Biochemist: The target is archaeal large ribosomal subunit protein eL14: MPAIEVGRICVKLLGREAGRKCVIVDIIDENFVLVTGPKSLTGVKRRRANINHIEPLDKKIDIPKGASDEEVLKAIEAAGLTEFMKERVKISRKQILEAVSLRK

The starting design is a 77-residue minibinder: ESLLRRRVKRFFKENDVSDPELIAAFEKELNKFEKEVPNLSEEAVDDFIWILRQLGPPMMIEVIKKYAEFWKNYPHQ

The predicted pose of the binder on its target:
Amino acid sequence: MPAIEVGRICVKLLGREAGRKCVIVDIIDENFVLVTGPKSLTGVKRRRANINHIEPLDKKIDIPKGASDEEVLKAIEAAGLTEFMKERVKISRKQILEAVSLRK
Amino acid sequence: ESLLRRRVKRFFKENDVSDPELIAAFEKELNKFEKEVPNLSEEAVDDFIWILRQLGPPMMIEVIKKYAEFWKNYPHQ
């Protein structure tokens, strides 16, 4: 299970941005992180996200805590991940049910 | 009328939700939800409606109950 940490690439599971990729730029508390696509790259706005509504991937980039969207974009480009970040993932019904805790 | 209620009405129309008993049950849960979580953000409303659209009308009572339960624990989002 990939760690929830600064620089972790994730997929949004719920909402209009579902399936879009983003990067954790800060840890707010035990339930929330700050993420960004950046919006210009993936469509995900810089905002708070519930950790149960994102899925961490095995990919990570090297950024400082609180990195600006420009810094994140440059780090993505330097890692060769620009096209990977743009690809939207299909979110299954099972993933949605798990994210909203409707199982059990 | 709140943003949440406007979008719920749109969801009902788009998905042909017309059963009076189902609508009444959902409205009961919606009233409770708005009392318990009075300042739901636009993003949270959008997410809720999106979930309803993905899971469909048969799930709507269960979805509103679970979504309301979640936000009771995190009222400051």

What is the site like?

Structural biologist: It includes a target loop spanning L13 to A18, strand residues F32, R47 and N50, helical H53, and a largely hydrophobic, mostly helical stretch from R93 to L102. All structures and binding outcomes here are predicted rather than measured.

Biochemist: The first trial is N31D+N39G. Does it push the predicted affinity up or down?

Structural biologist: The starting binder has no reliable placement, so neither asparagine has contacts to describe. Predicted affinity goes up, and this becomes the reference, the best design so far, on which further substitutions are made. Neither D31 nor G39 touches the target consistently, so the benefit is probably indirect, perhaps through charge or loop flexibility.

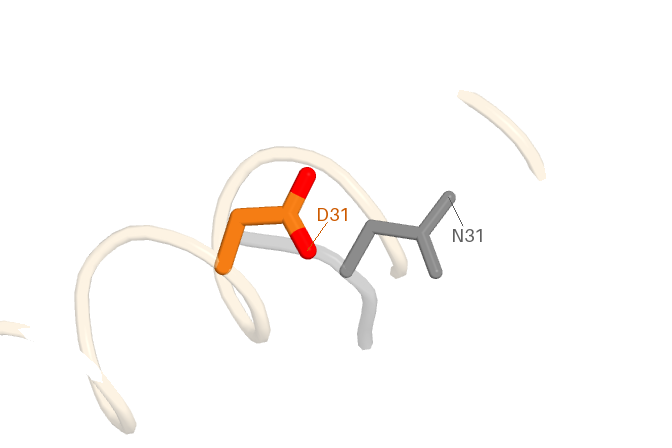
N31D, with no target residue near enough to draw; close-ups show old side chains in gray, new ones in orange and target residues in blue. In every panel, a dashed line is a polar contact in that particular model; some don't hold up in repeat predictions, and the text doesn't count them.

Biochemist: Does G39N+W50Y weaken or strengthen the modelled grip?

Structural biologist: Binder G39 has no stable contact, while W50 lies against target L14, G15, A18 and I96 and hydrogen-bonds to the G15 backbone. The pair weakens the modelled grip, leaving no convincing pose. Either substitution could be responsible.

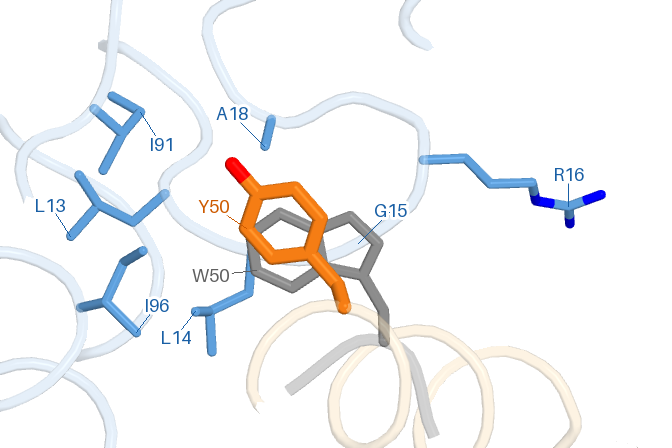
W50Y beside target L14, G15, A18 and I96.

Biochemist: How would you describe the impact of W50Y+Q54E?

Structural biologist: Along with that tryptophan, it replaces binder Q54, which touches target I96 and has a backbone hydrogen bond with R93. The predicted impact is negative, and the placement becomes uncertain. A charge beside hydrophobic I96 may be costly, but this trial doesn't isolate it.

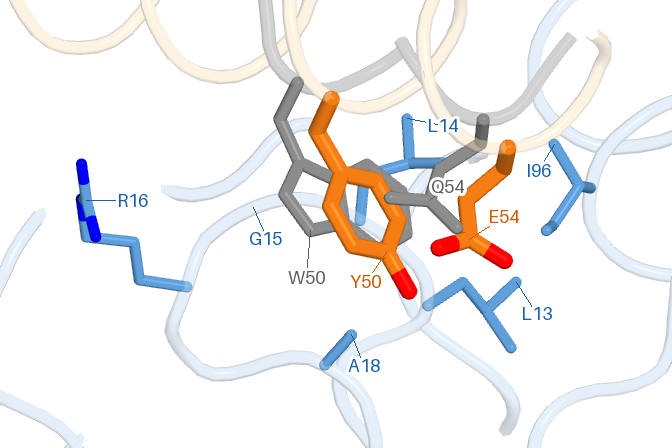
W50Y+Q54E with the target's L13 to R16, A18 and I96.

Biochemist: Does D46Y+L55V help or hurt?

Structural biologist: Binder D46 forms a salt bridge with target R16. Binder L55 rests on target R93, I96 and L97, with a backbone hydrogen bond to R93. The pair hurts predicted binding, and no dependable pose remains. Losing the charge pair or shortening the hydrophobic side chain could explain that.

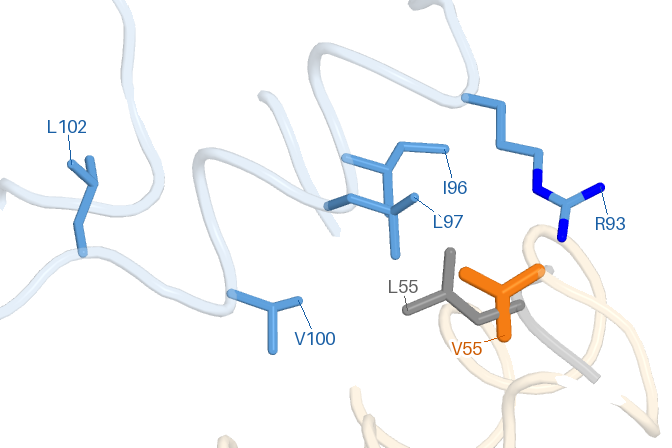
L55V among target R93, I96, L97 and V100.

Biochemist: Is W50Y+V63L deleterious to binding?

Structural biologist: Binder W50 sits on the target loop, and V63 only grazes target L102. Yes, it is predicted to be deleterious, again without a trustworthy pose. All three pairs containing W50Y have lost, but none tests it alone.

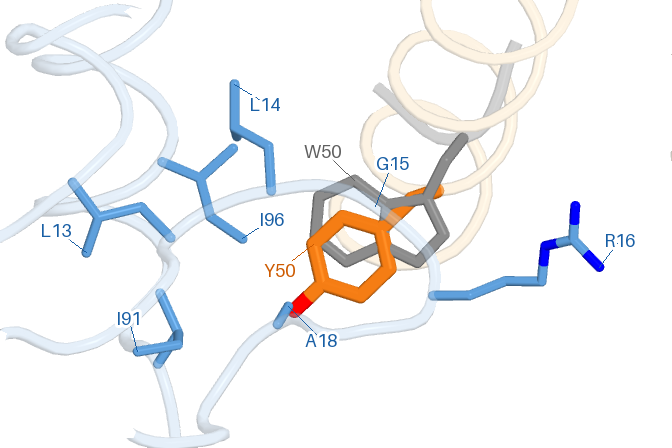
W50Y near target L13 to R16, I91 and I96.

Biochemist: What is your opinion of A68P: affinity up or down?

Structural biologist: A68, in the binder's fifth helix, makes no lasting target contact. Predicted affinity goes up a great deal, and A68P joins N31D+N39G in the reference. P68 makes no lasting contact either, but the pose shifts. Binder I51 moves from target V100 to I96, binder M59 gains target L97, and binder V63 gains target V100. Binder E43 and L55 lose their packing against target R47 and L97, respectively. Proline restricts the backbone and often suits the start of a helix, so it may help position the binding face.

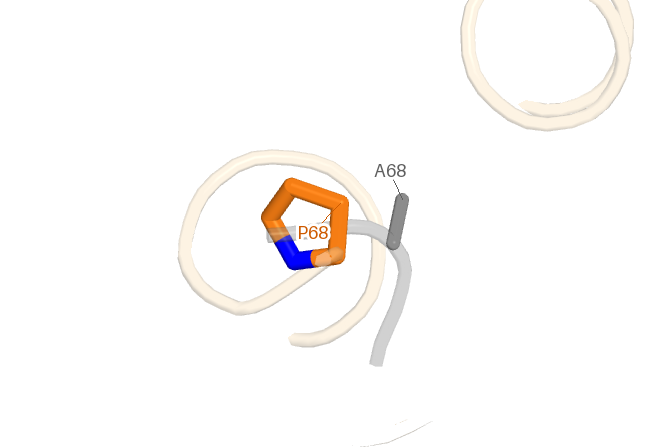
A68P, with the old binder laid onto the new pose and no target residue close enough to draw.

Biochemist: Does Y67V weaken or strengthen the grip of this new reference?

Structural biologist: Y67, in a binder loop, leans on target V100 and S101. The substitution greatly weakens the predicted grip. Valine touches the same residues, while binder I51 loses target I96 and binder L55 regains target L97. The contacts don't readily explain so large a drop, though valine may cover the surface less well than a ring.

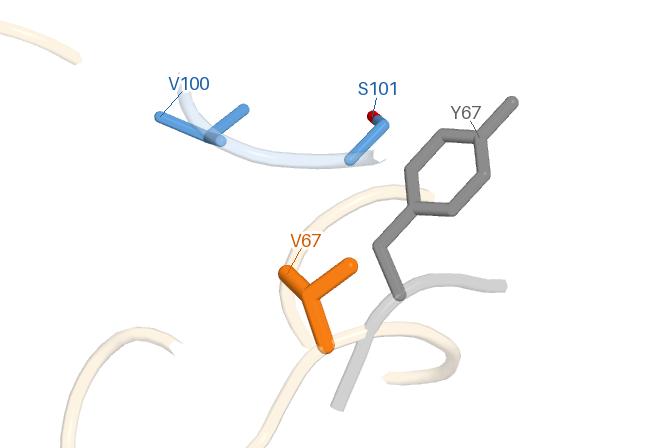
Y67V next to target V100 and S101.

Biochemist: What impact do you expect from L55S?

Structural biologist: Binder L55 now sits against target R93 and I96. The expected impact is strongly negative. Serine only brushes R93, and is probably too short and polar to cover the isoleucine and the arginine's hydrocarbon stem.

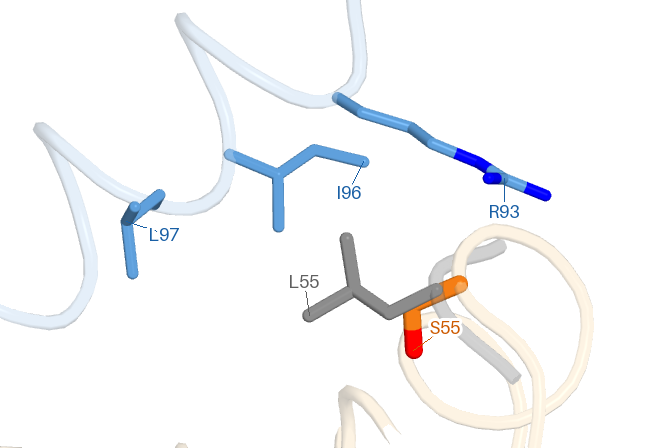
L55S facing target R93, I96 and L97.

Biochemist: Does W50Y+N73V help or hurt?

Structural biologist: Binder W50 still covers the target loop and I96, and binder N73 has a backbone hydrogen bond with target N50. Neither: predicted binding is about the same, so the reference stays. Y50 keeps the tryptophan's packing partners and hydrogen-bonds to the target's L13 backbone. V73 retains the backbone bond and adds contact with target N31 and F32. Binder D47, I51 and L55 also gain contacts, so more contacts need not mean a better design.

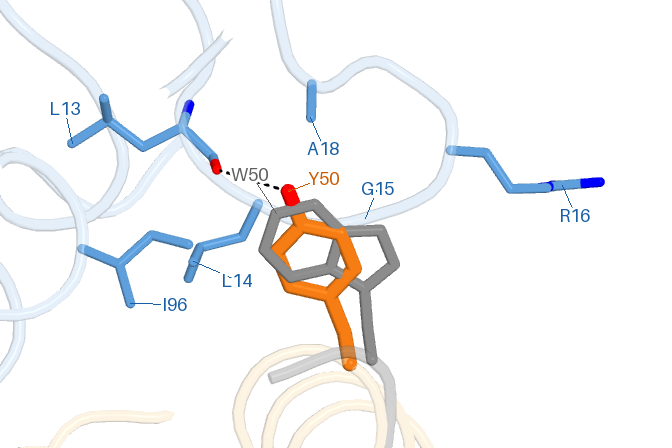
W50Y against target L13, L14, G15, A18 and I96.

Biochemist: Is W50Y deleterious by itself?

Structural biologist: At stake are the packing against target L14, G15, A18 and I96 and the bond to the G15 backbone. No, it is predicted to be about neutral, and the reference keeps W50. Tyrosine preserves that packing and bonds to the target's L13 backbone instead. It probably serves because it too combines an aromatic ring with a hydrogen-bond donor. The earlier losses may reflect its partner substitutions or a more fragile reference.

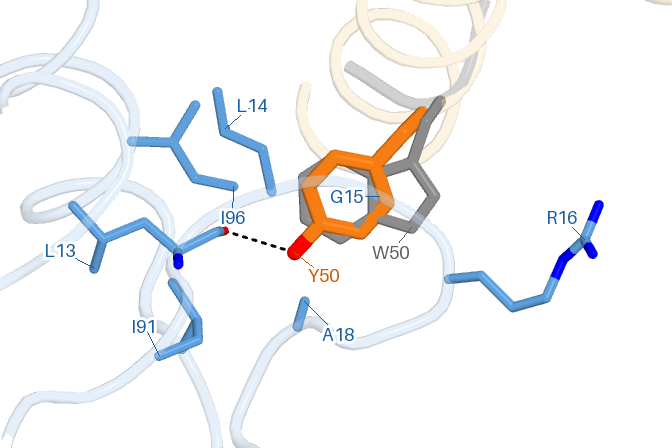
W50Y alongside target L13, L14, G15, I91 and I96.

Biochemist: Does W50T+M59W move affinity up or down?

Structural biologist: Besides W50 on the target loop, this changes binder M59, which touches target L97. Computed affinity goes sharply down. T50 reaches only target G15 and R16, while W59 stays on L97. The pose shifts: binder D47 and Q54 gain hydrogen bonds to the target loop's backbone, but I51, L55 and V63 each lose a contact with the target helix. The new bonds apparently cannot replace the lost packing, though neither substitution can be singled out.

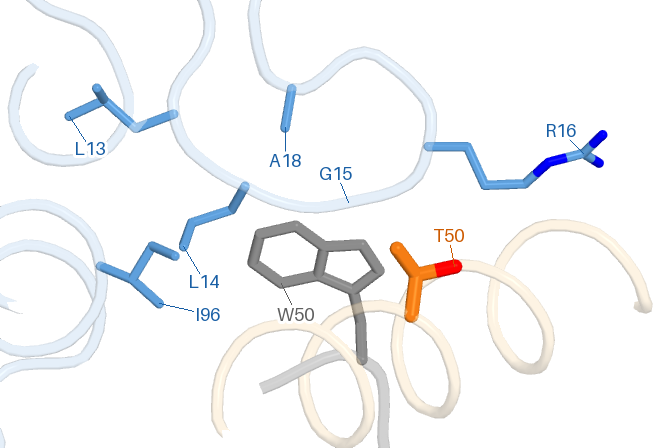
W50T with target L14, G15, R16, A18 and I96.

Biochemist: Would V63L+F70V loosen or tighten the binder's hold?

Structural biologist: Binder V63 touches target V100, and F70 nestles among target L14, H53, A99 and V100. The pair loosens the modelled hold considerably. Both new residues touch only V100, and binder I51, Y67 and N73 lose contacts too. I suspect valine cannot span the target's loop and helices as phenylalanine does, but V63L may contribute.

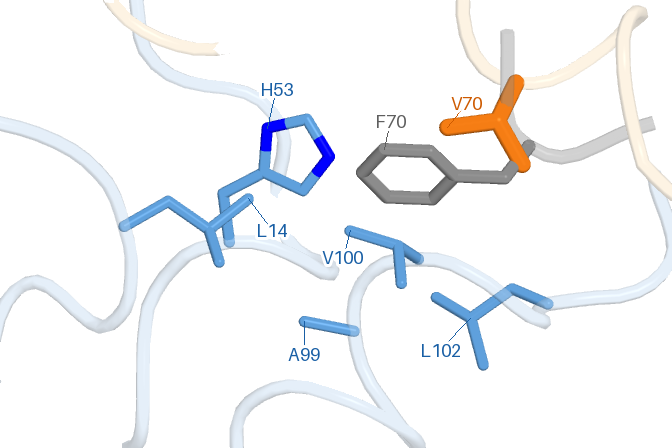
F70V amid target L14, H53, A99 and V100.

Biochemist: How would you rate the effect of Y67W?

Structural biologist: The tyrosine covers target V100 and S101, and the predicted effect is strongly negative. W67 finds no consistent contact. Binder I51, M59 and V63 lose target I96, L97 and V100, respectively, although other contacts appear, including binder K66 with target L102. The double ring may be too bulky for this spot.

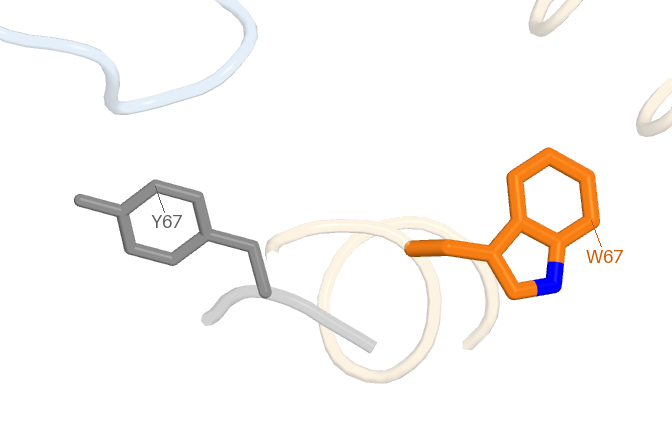
Y67W, with the old binder laid onto the new pose and no target residue within drawing range.

Biochemist: Does I51Y help or hurt?

Structural biologist: I51, in the binder's third helix, fits against target L14 and I96. The substitution badly hurts predicted binding, and the binder can no longer be placed with confidence. The space between those hydrophobic residues probably cannot take a larger ring with a polar tip.

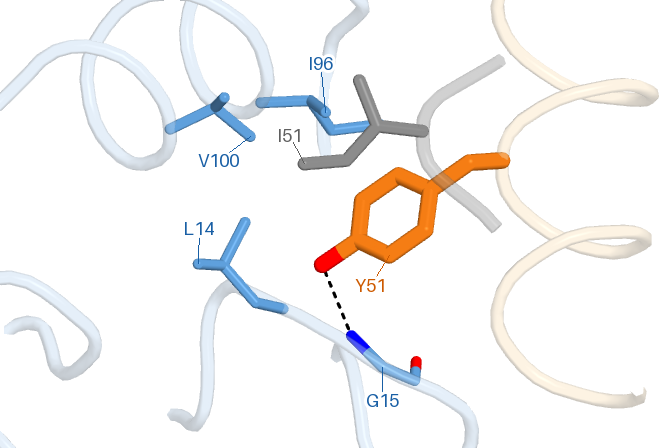
I51Y near target L14, G15, I96 and V100.

Biochemist: Is W50F+Q54D deleterious?

Structural biologist: Binder W50 packs and hydrogen-bonds at the target loop, while Q54 meets target R93 and I96. Yes, severely so in the prediction. D54 keeps the glutamine's contacts, but F50 touches only target G15 and R16, without a hydrogen bond. Binder N73 and P75 also lose target N50 and F32. Phenylalanine's lack of a donor is a plausible cause, though the added charge could matter too.

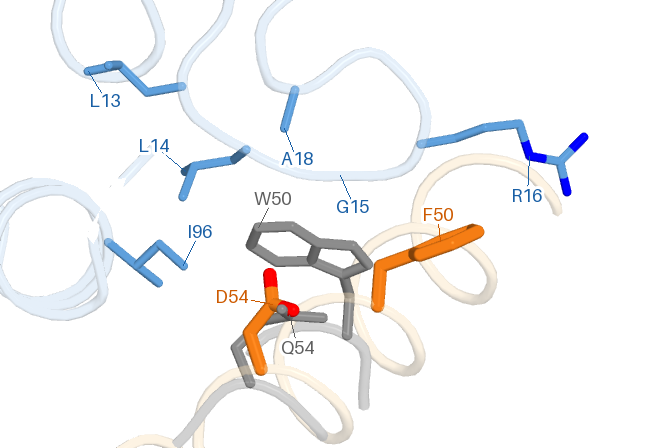
W50F+Q54D beside target L14, G15, R16 and I96.

Biochemist: Which way does P57V+Y67S push affinity?

Structural biologist: Binder P57 has no regular target partner, and Y67 lies on target V100 and S101. Predicted affinity goes down. V57 has no regular partner either, and S67 merely skims those two residues, suggesting that the ring is missed. The loss is smaller than with Y67V, which the contacts don't explain.

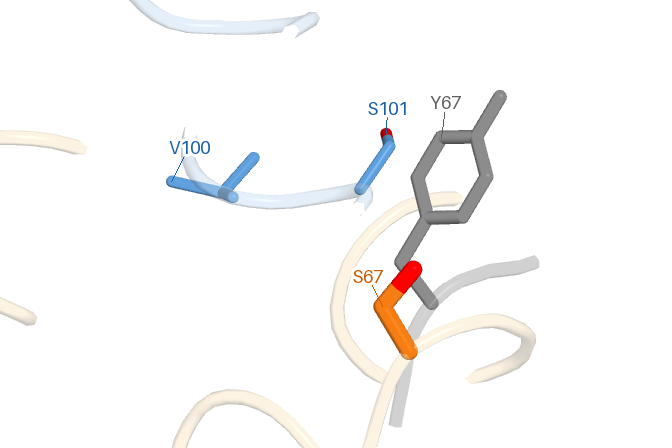
Y67S opposite target V100 and S101.

Biochemist: Does W50Y+Y67H weaken or strengthen the grip?

Structural biologist: This replaces both the ring on the target loop and the ring on target V100 and S101. Neither: the modelled grip is essentially unchanged, and the reference stands. Y50 again bonds to the target's L13 backbone, and H67 keeps both of the tyrosine's partners. A single flat ring may be what position 67 needs.

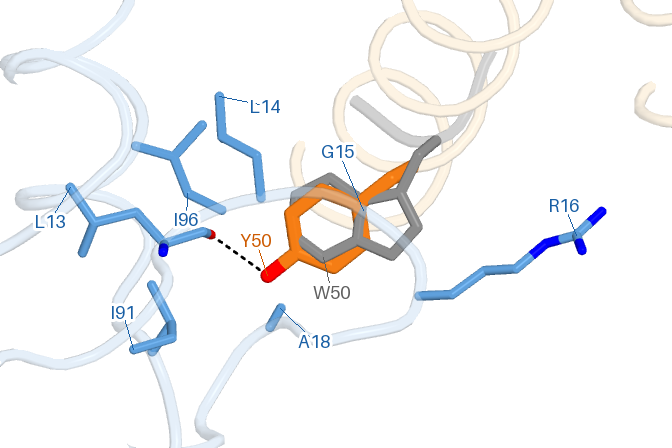
W50Y by target L13, L14, G15, A18 and I96.

Biochemist: How would you describe the impact of W50Q?

Structural biologist: The tryptophan spans target L14, G15, A18 and I96, bonding to the G15 backbone. The computed impact is strongly negative. Q50 touches only target G15 and R16 and makes no hydrogen bond to them, while binder I51 and N73 lose contacts. A donor without an aromatic face seems insufficient.

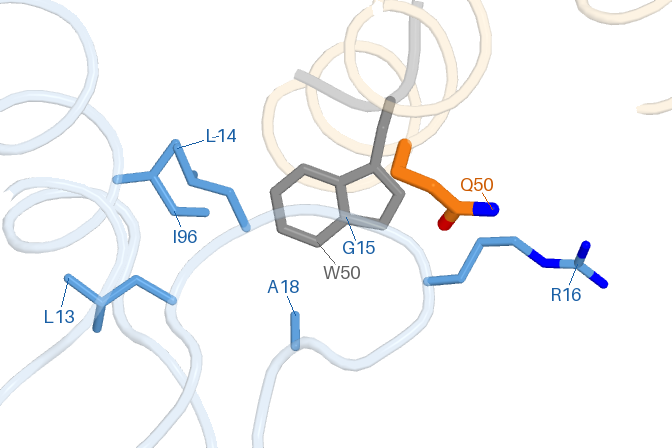
W50Q with target L14, G15, R16, A18 and I96.

Biochemist: Which design is best overall?

Structural biologist: The one carrying N31D+N39G+A68P. It is predicted to bind far better than the start, with a confidently modelled interface, although none of its substitutions steadily touches the target.

Its sequence is: ESLLRRRVKRFFKENDVSDPELIAAFEKELDKFEKEVPGLSEEAVDDFIWILRQLGPPMMIEVIKKYPEFWKNYPHQ

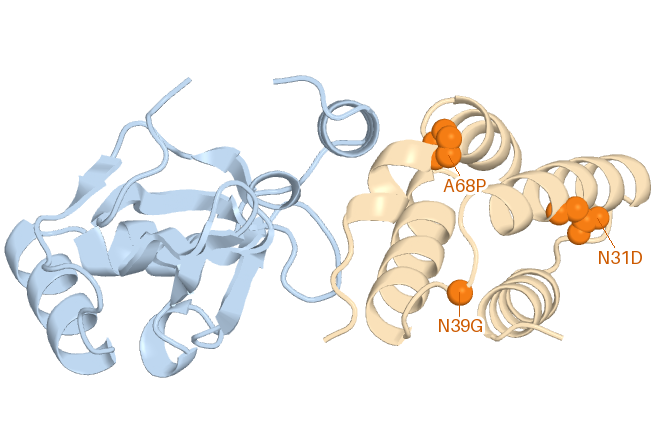
The whole final complex, with the target pale blue, the binder pale orange and the side chains changed by N31D+N39G+A68P as orange spheres.

Biochemist: So what does this target want from a binder?

Structural biologist: The predictions favor hydrophobic coverage of target L14 and the helix around I96 and V100. At binder position 50, they favor an aromatic ring that can hydrogen-bond to the target loop's backbone, either tryptophan or tyrosine. They also favor aliphatic side chains at binder I51 and L55, a single ring such as tyrosine or histidine at 67, and probably phenylalanine at 70, with proline at 68 supporting the pose indirectly.

Around that core, binder Q54, M59 and V63 line the target helix. Binder E43 forms a salt bridge with target R47, and binder N73, Y74 and P75 meet target N50, H53 and F32, respectively, though no trial isolates these contributions. The predictions argue against non-aromatic residues at binder position 50, a bulky ring at 51, a small polar residue at 55, and either removing or enlarging the ring at 67.